Side-chain replacements in a minibinder against a response regulator receiver protein

The binder covers a long surface on a response regulator receiver protein from Pseudomonadota, running from a helix, across a loop and a short strand, onto a further helical stretch. Much of this surface is hydrophobic, with polar and charged side chains among the nonpolar ones. The binder has 68 residues and meets it with two helices. Every structure and binding outcome described here is computed rather than measured.

Target sequence: MNNEAANILLVDDEPNILKSLGRVLKNYSVTTANSGPEGLAHALTTRFDIVVSDYRMPEMDGIMFLEKFMAIQPEAIRIIVTGYADLEAAQNAINTLGVFRFINKPWNNLEIINAVEKGLELKRILQENKALADQIRQQQARLNEQDAILKALEAEEPGITKVNWAPDGSIILDESDIDDDFKF

Starting binder sequence: MTKEEQLKLAKINLEIMKQMYAKEQKEYEEIRKKSPDSEAARQMFNRLMEAYEYMIEDLMEEIEELEQ

In silico complex, binder last:
């Protein structure tokens, strides 16, 4: 099934920023939140492909918001929009948050659109890799189960998984009829 | 944004992509040690690294243009 529109969560305490980002991203399914707690409430009820968060917000800043959001939806692509003066402070959080992209305020609309498109492409590839890895693990578990069954069957009736054909087309059923004297 | 500010932002985003690339490479090396190699797993890893490499190359080109 083709996904028609990605779900994007926008979190910023400034209503005009939310309106502007929503307009830029009008072709997507956009949910807005004006605080970290409101963003987390949405994350409990709606799956998002991308979250775009401001860095500086009252009470719960973007770092704390994204840490909590990541615990709920670890597969969503995380983008921070922040003022230039905050970029150095935000860099120190890079390793803990797994942020995909920083975008400066004020932004270029194409910069936002491109970041979202590249984030969605990466998310698709990561999901495909996870699905294939799950298939490989399931196949290995089935093969291990089949091998255990065959080993148990071999223990009860040796040679049941092997068939020896005689030149006349008959099945040679046992090597146990062979005299063990040759083992010397 | 000024050219200098654009350059700083592009370098920050480049460092992010390089860190993600290195993290995924390290995680694959650990998986390879614990499991027999499979062609499917190797192809999945290669596709992921190509995606990161394209994004890194785009950022490096942007930085190069801004530095001219």

At the outset, L9, I12 and I16 on the binder's first helix gather around target F102, whose backbone forms a hydrogen bond with binder N13. The second helix lies along target L122, I125 and L132. Each candidate makes one replacement in the current lead, initially this starting design.

The first candidate carries Y28F, on the first helix, where the tyrosine has no stable contact with the target. As a result of Y28F, predicted affinity is neither gained nor lost. The phenylalanine finds no partner either, although binder S35 now meets target I136. The tyrosine stays.

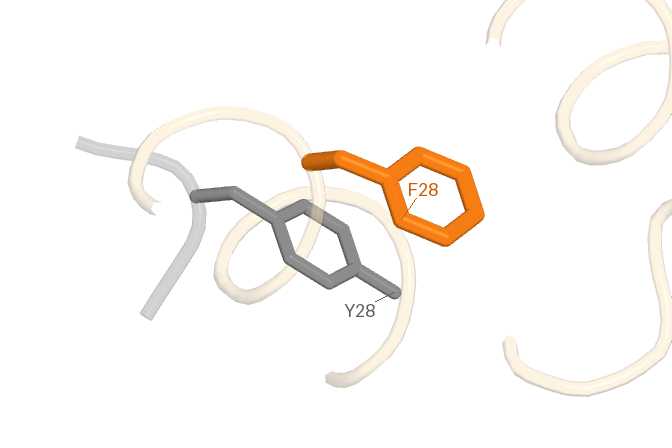
Y28F, with the old side chain gray and the new one orange; target residues, blue in the close-ups, are too distant to appear here. These views use one predicted model apiece and draw its polar contacts as dashes; the description keeps to bonds found in a majority of the models.

A40I enlarges a second-helix alanine that only grazes target L132. Carrying A40I, the design is predicted to be a stronger binder than the current lead. The isoleucine brushes target I136, so extra nonpolar reach may help, though such a light contact is a thin explanation. I40 is carried forward.

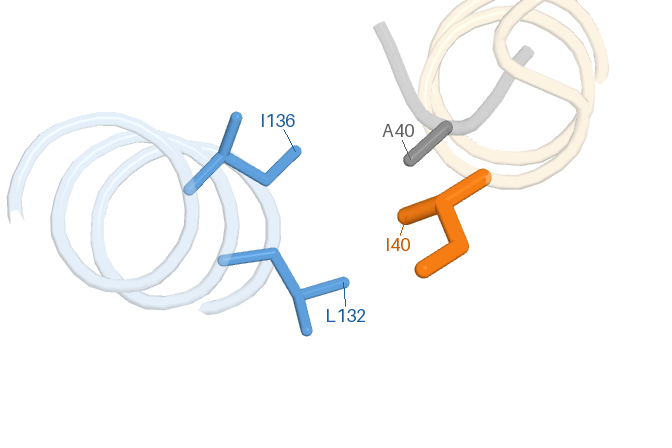
A40I beside target L132 and I136.

I16A trims a first-helix isoleucine that rests against target I94, F100 and F102. The I16A mutant should bind the target more avidly than the current lead. Alanine only skims target V99 and F102. Binder K8 gains packing against target E88, while binder L9, Q19 and M55 lose contact with target N104, N95 and K118, respectively. These contacts do not explain the gain; perhaps a small residue lets the helix seat more comfortably. A16 is kept.

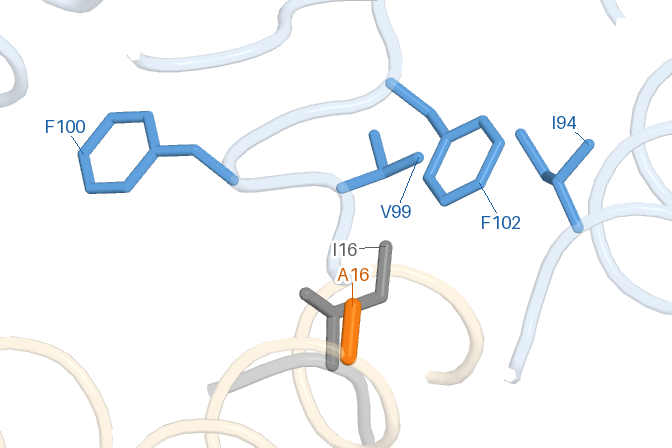
I16A with target I94, V99, F100 and F102.

I40Y puts an aromatic ring in place of the isoleucine, which in the current lead sits against target L132. For the binder carrying I40Y, the modelled association is on par with the current lead. The tyrosine makes no lasting contact, while binder A16 and Q19 settle against target I94, possibly offsetting the loss. I40 remains.

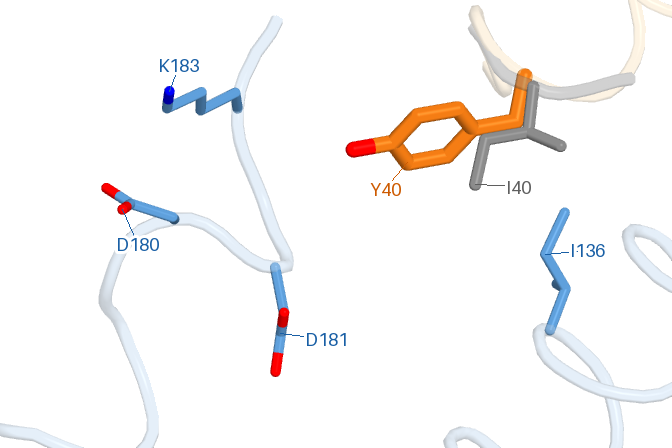
I40Y, with the old binder laid onto the new pose, near target I136, D180, D181 and K183.

S38A removes a hydroxyl in the loop between the binder's helices, where serine lightly touches target I136. Applied to this binder, S38A is predicted to be neutral for binding. Alanine has no steady contact, suggesting that the serine's contributed little, and the replacement is dropped.

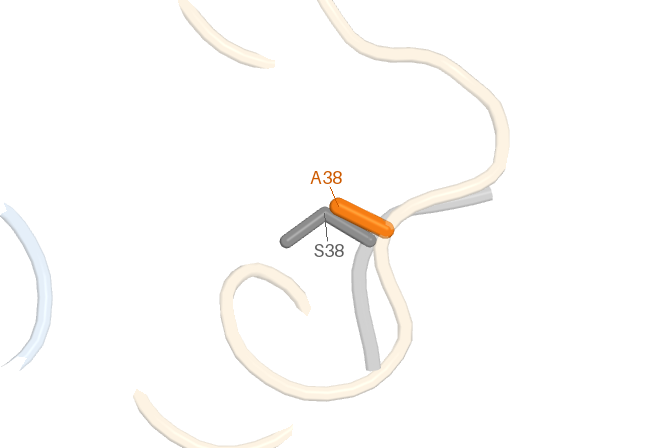
S38A, with the old binder laid onto the new pose and no target residue near enough to draw.

E4L replaces a glutamate near the start of the first helix, just within reach of target Y84. Predicted binding with E4L holds. The leucine does not engage the target, so its hydrophobic surface presumably goes unused. E4 stays.

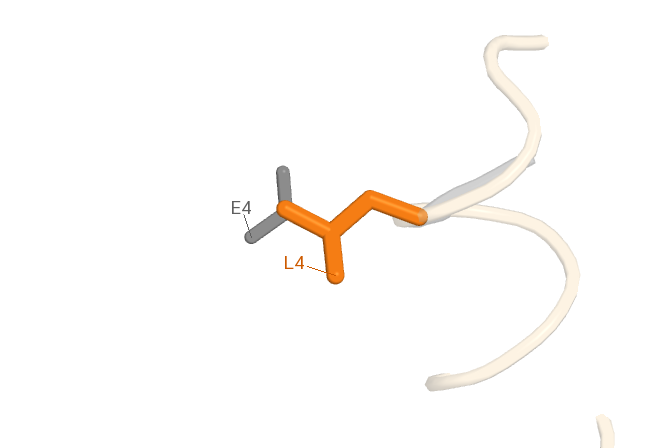
E4L, with no target residue close enough to show.

I12T makes a first-helix residue smaller and more polar where it nestles among target L87, Q91 and F102. With I12T, computed affinity neither rises nor falls. Threonine keeps the same partners, perhaps because it shares isoleucine's branched shape. Binder A16 and Q19 pick up target I94, and binder K8 loses its packing against target E88. The current lead stands.

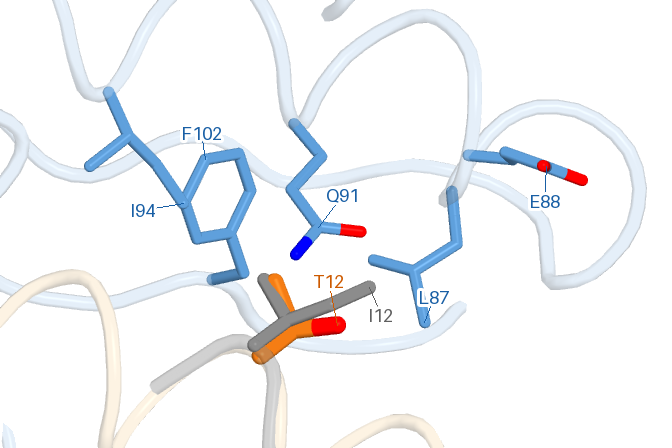
I12T among target L87, E88, Q91, I94 and F102.

A16M lengthens the binder alanine that skims target V99 and F102. Carrying A16M, the design is expected to be a weaker binder than the current lead. Methionine presses against both residues, and binder M55 regains target K118, so added contact is no guarantee of a better fit. Since isoleucine and methionine both trail alanine, room here is probably limited. A16 is retained.

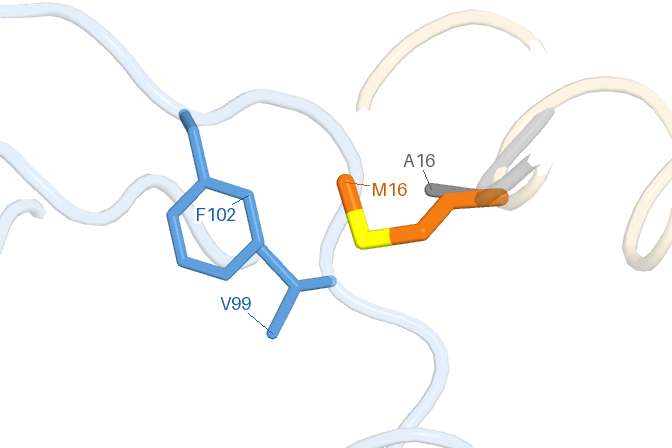
A16M with target V99 and F102.

N13F replaces the first-helix asparagine that lies against target F102 and hydrogen bonds to its backbone. The N13F mutant is predicted to bind far less avidly than the current lead. No reliable bound arrangement emerges, so new contacts cannot be assigned. Phenylalanine cannot supply the side-chain hydrogen bond, and its bulk may also crowd the target's strand. N13 stays.

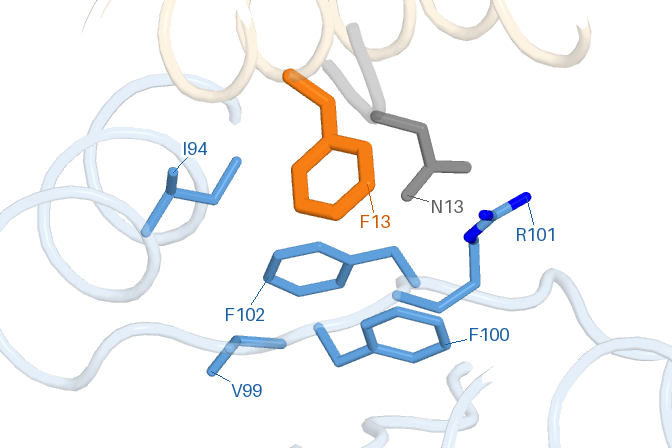
N13F with target I94, V99, F100, R101 and F102.

M20K introduces a charge where a first-helix methionine leans on target F100. For the binder carrying M20K, the modelled association is disfavored relative to the current lead. Lysine hydrogen bonds to the backbone of target G98 but gives up the aromatic ring. That bond probably fails to repay the lost packing and the cost of drawing a charge out of water. M20 remains.

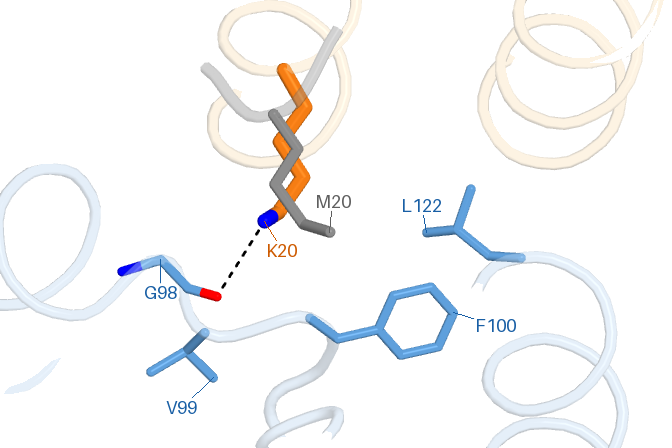
M20K near target G98, V99, F100 and L122.

E24P places proline in the first helix, where glutamate rests on target L126. In this binder, E24P is predicted to be neutral for binding. Proline loses that contact, while binder M55 gains target K118. Proline usually strains a helix, and the contacts do not explain the tolerance. It is not adopted.

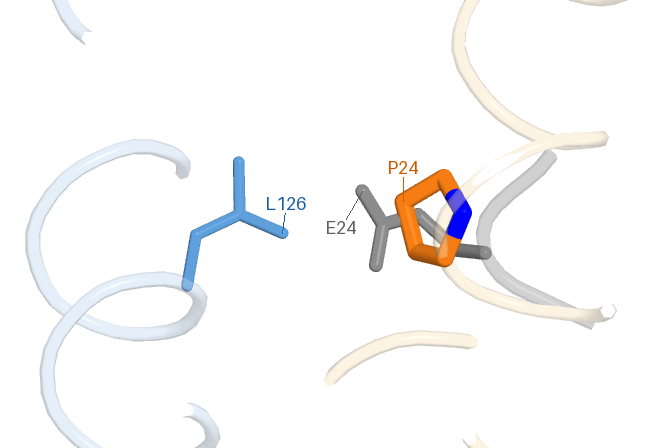
E24P beside target L126.

Q19V exchanges a first-helix glutamine, in marginal contact with target N95, for a short nonpolar side chain. Predicted binding with Q19V improves. Valine sits against target I94, and binder E15 and A16 now do too. Better burial of this hydrophobic target residue is the likely reason, and V19 joins the current lead.

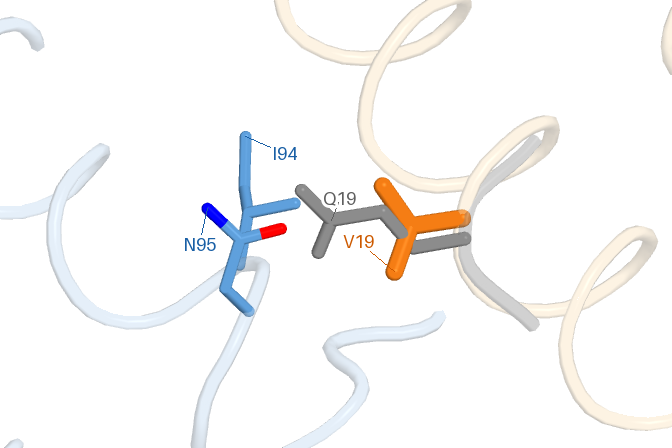
Q19V with target I94 and N95.

E5Q removes the charge from a first-helix glutamate lying against target Y84. As a result of E5Q, expected affinity is neither gained nor lost. Glutamine lies against the same ring, which suggests that the contact does not depend on charge. E5 stays.

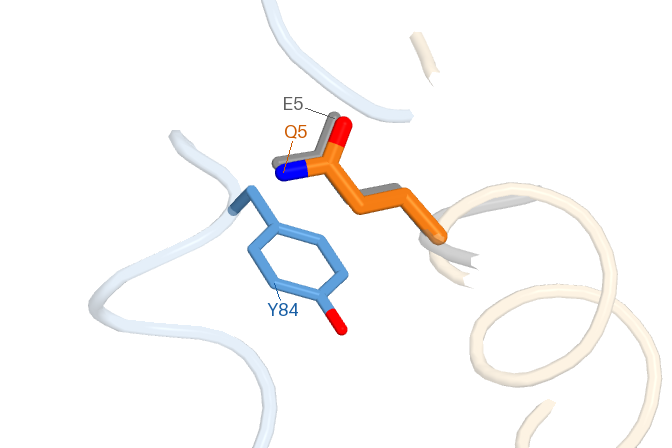
E5Q beside target Y84.

K8H replaces a first-helix lysine that contacts target Y84 and E88, forming a salt bridge with the latter. Carrying K8H, the design is predicted to bind no differently from the current lead. Histidine touches both and trades the salt bridge for a hydrogen bond to target Y84, plausibly an even exchange. Farther along, binder I40 gains target I136, and binder M44 shifts from target E128 to N129. K8 is kept.

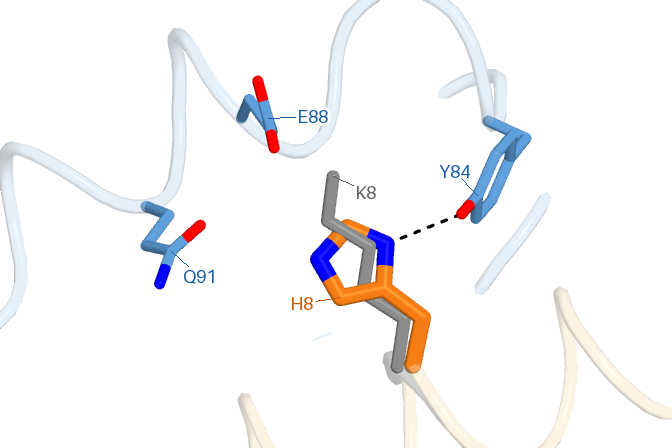
K8H with target Y84, E88 and Q91.

R47N shortens a second-helix arginine that lies over target I125 and forms a salt bridge with target E128. In the model, the R47N mutant should bind more avidly than the current lead. Asparagine hydrogen bonds to target N129, and the surrounding interface rearranges. Binder Y28 meets target A133, binder I40 reaches target Q135, and binder E30 forms a salt bridge with target R137. Meanwhile binder M44 leaves target E128, and binder L48 leaves target I125 and L126. The shorter side chain may let both helices settle against the far part of this target helix. N47 is carried forward.

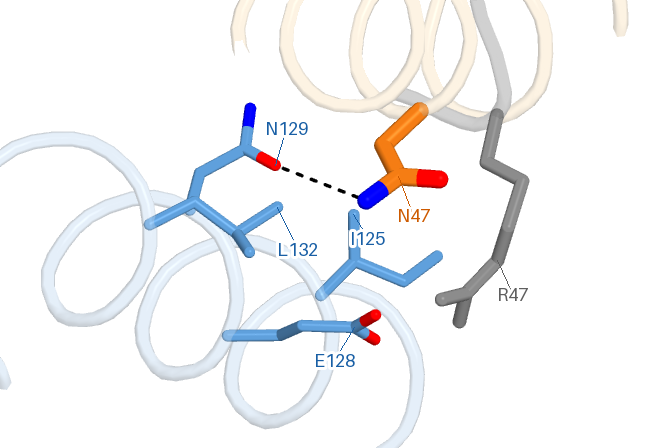
R47N with target I125, E128, N129 and L132.

I12V shaves a carbon from the binder isoleucine set among target L87, Q91 and F102. With I12V, the computed association is on par with the current lead. Valine keeps those partners, as threonine did, suggesting that a smaller branched residue suffices. Binder K8 swaps its salt bridge to target E88 for a hydrogen bond to target Q91, and binder N13 gains contact with target R101. I12 remains.

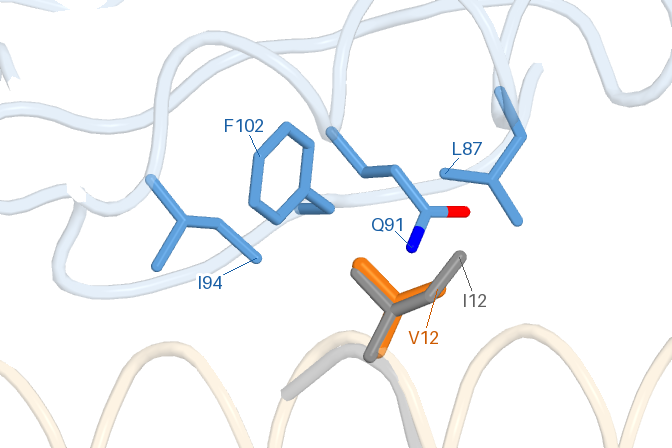
I12V among target L87, Q91, I94 and F102.

The best design overall combines I16A, Q19V, A40I and R47N. It is predicted to bind far better than the starting design, with a confidently modelled interface.

Final binder sequence: MTKEEQLKLAKINLEAMKVMYAKEQKEYEEIRKKSPDSEIARQMFNNLMEAYEYMIEDLMEEIEELEQ

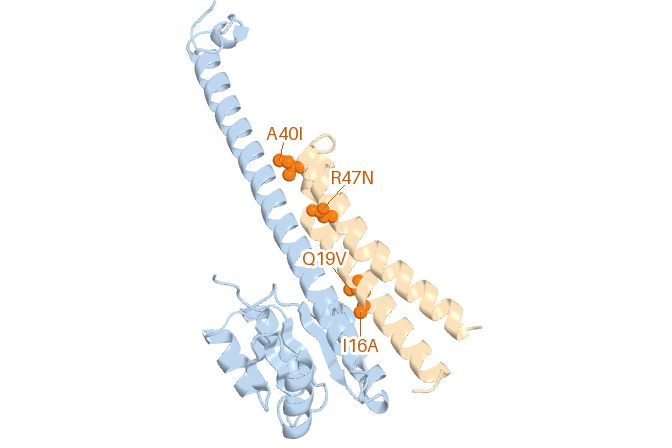
The final complex, with the target pale blue, the binder pale orange and the side chains that differ from the start as orange spheres.

On the binder's first helix, the predictions favor asparagine at 13 to bond with the backbone of target F102, supported by L9 and a branched residue at 12, where isoleucine, valine and threonine all serve. They favor a small alanine at 16, a compact nonpolar valine at 19 against target I94, and methionine at 20, which joins binder M17 over target F100. On the second helix, they favor isoleucine over alanine at 40, near target L132 and I136, though tyrosine does about as well. A short amide at 47 suits target N129, while binder M44, Y52 and M55, never varied, supply packing along the same target helix. Binder positions 4, 5, 8, 24, 28 and 38 are indifferent to the replacements tried. The predictions argue against bulk at 16, lysine at 20 and, above all, an aromatic ring in place of the hydrogen-bonding amide at 13.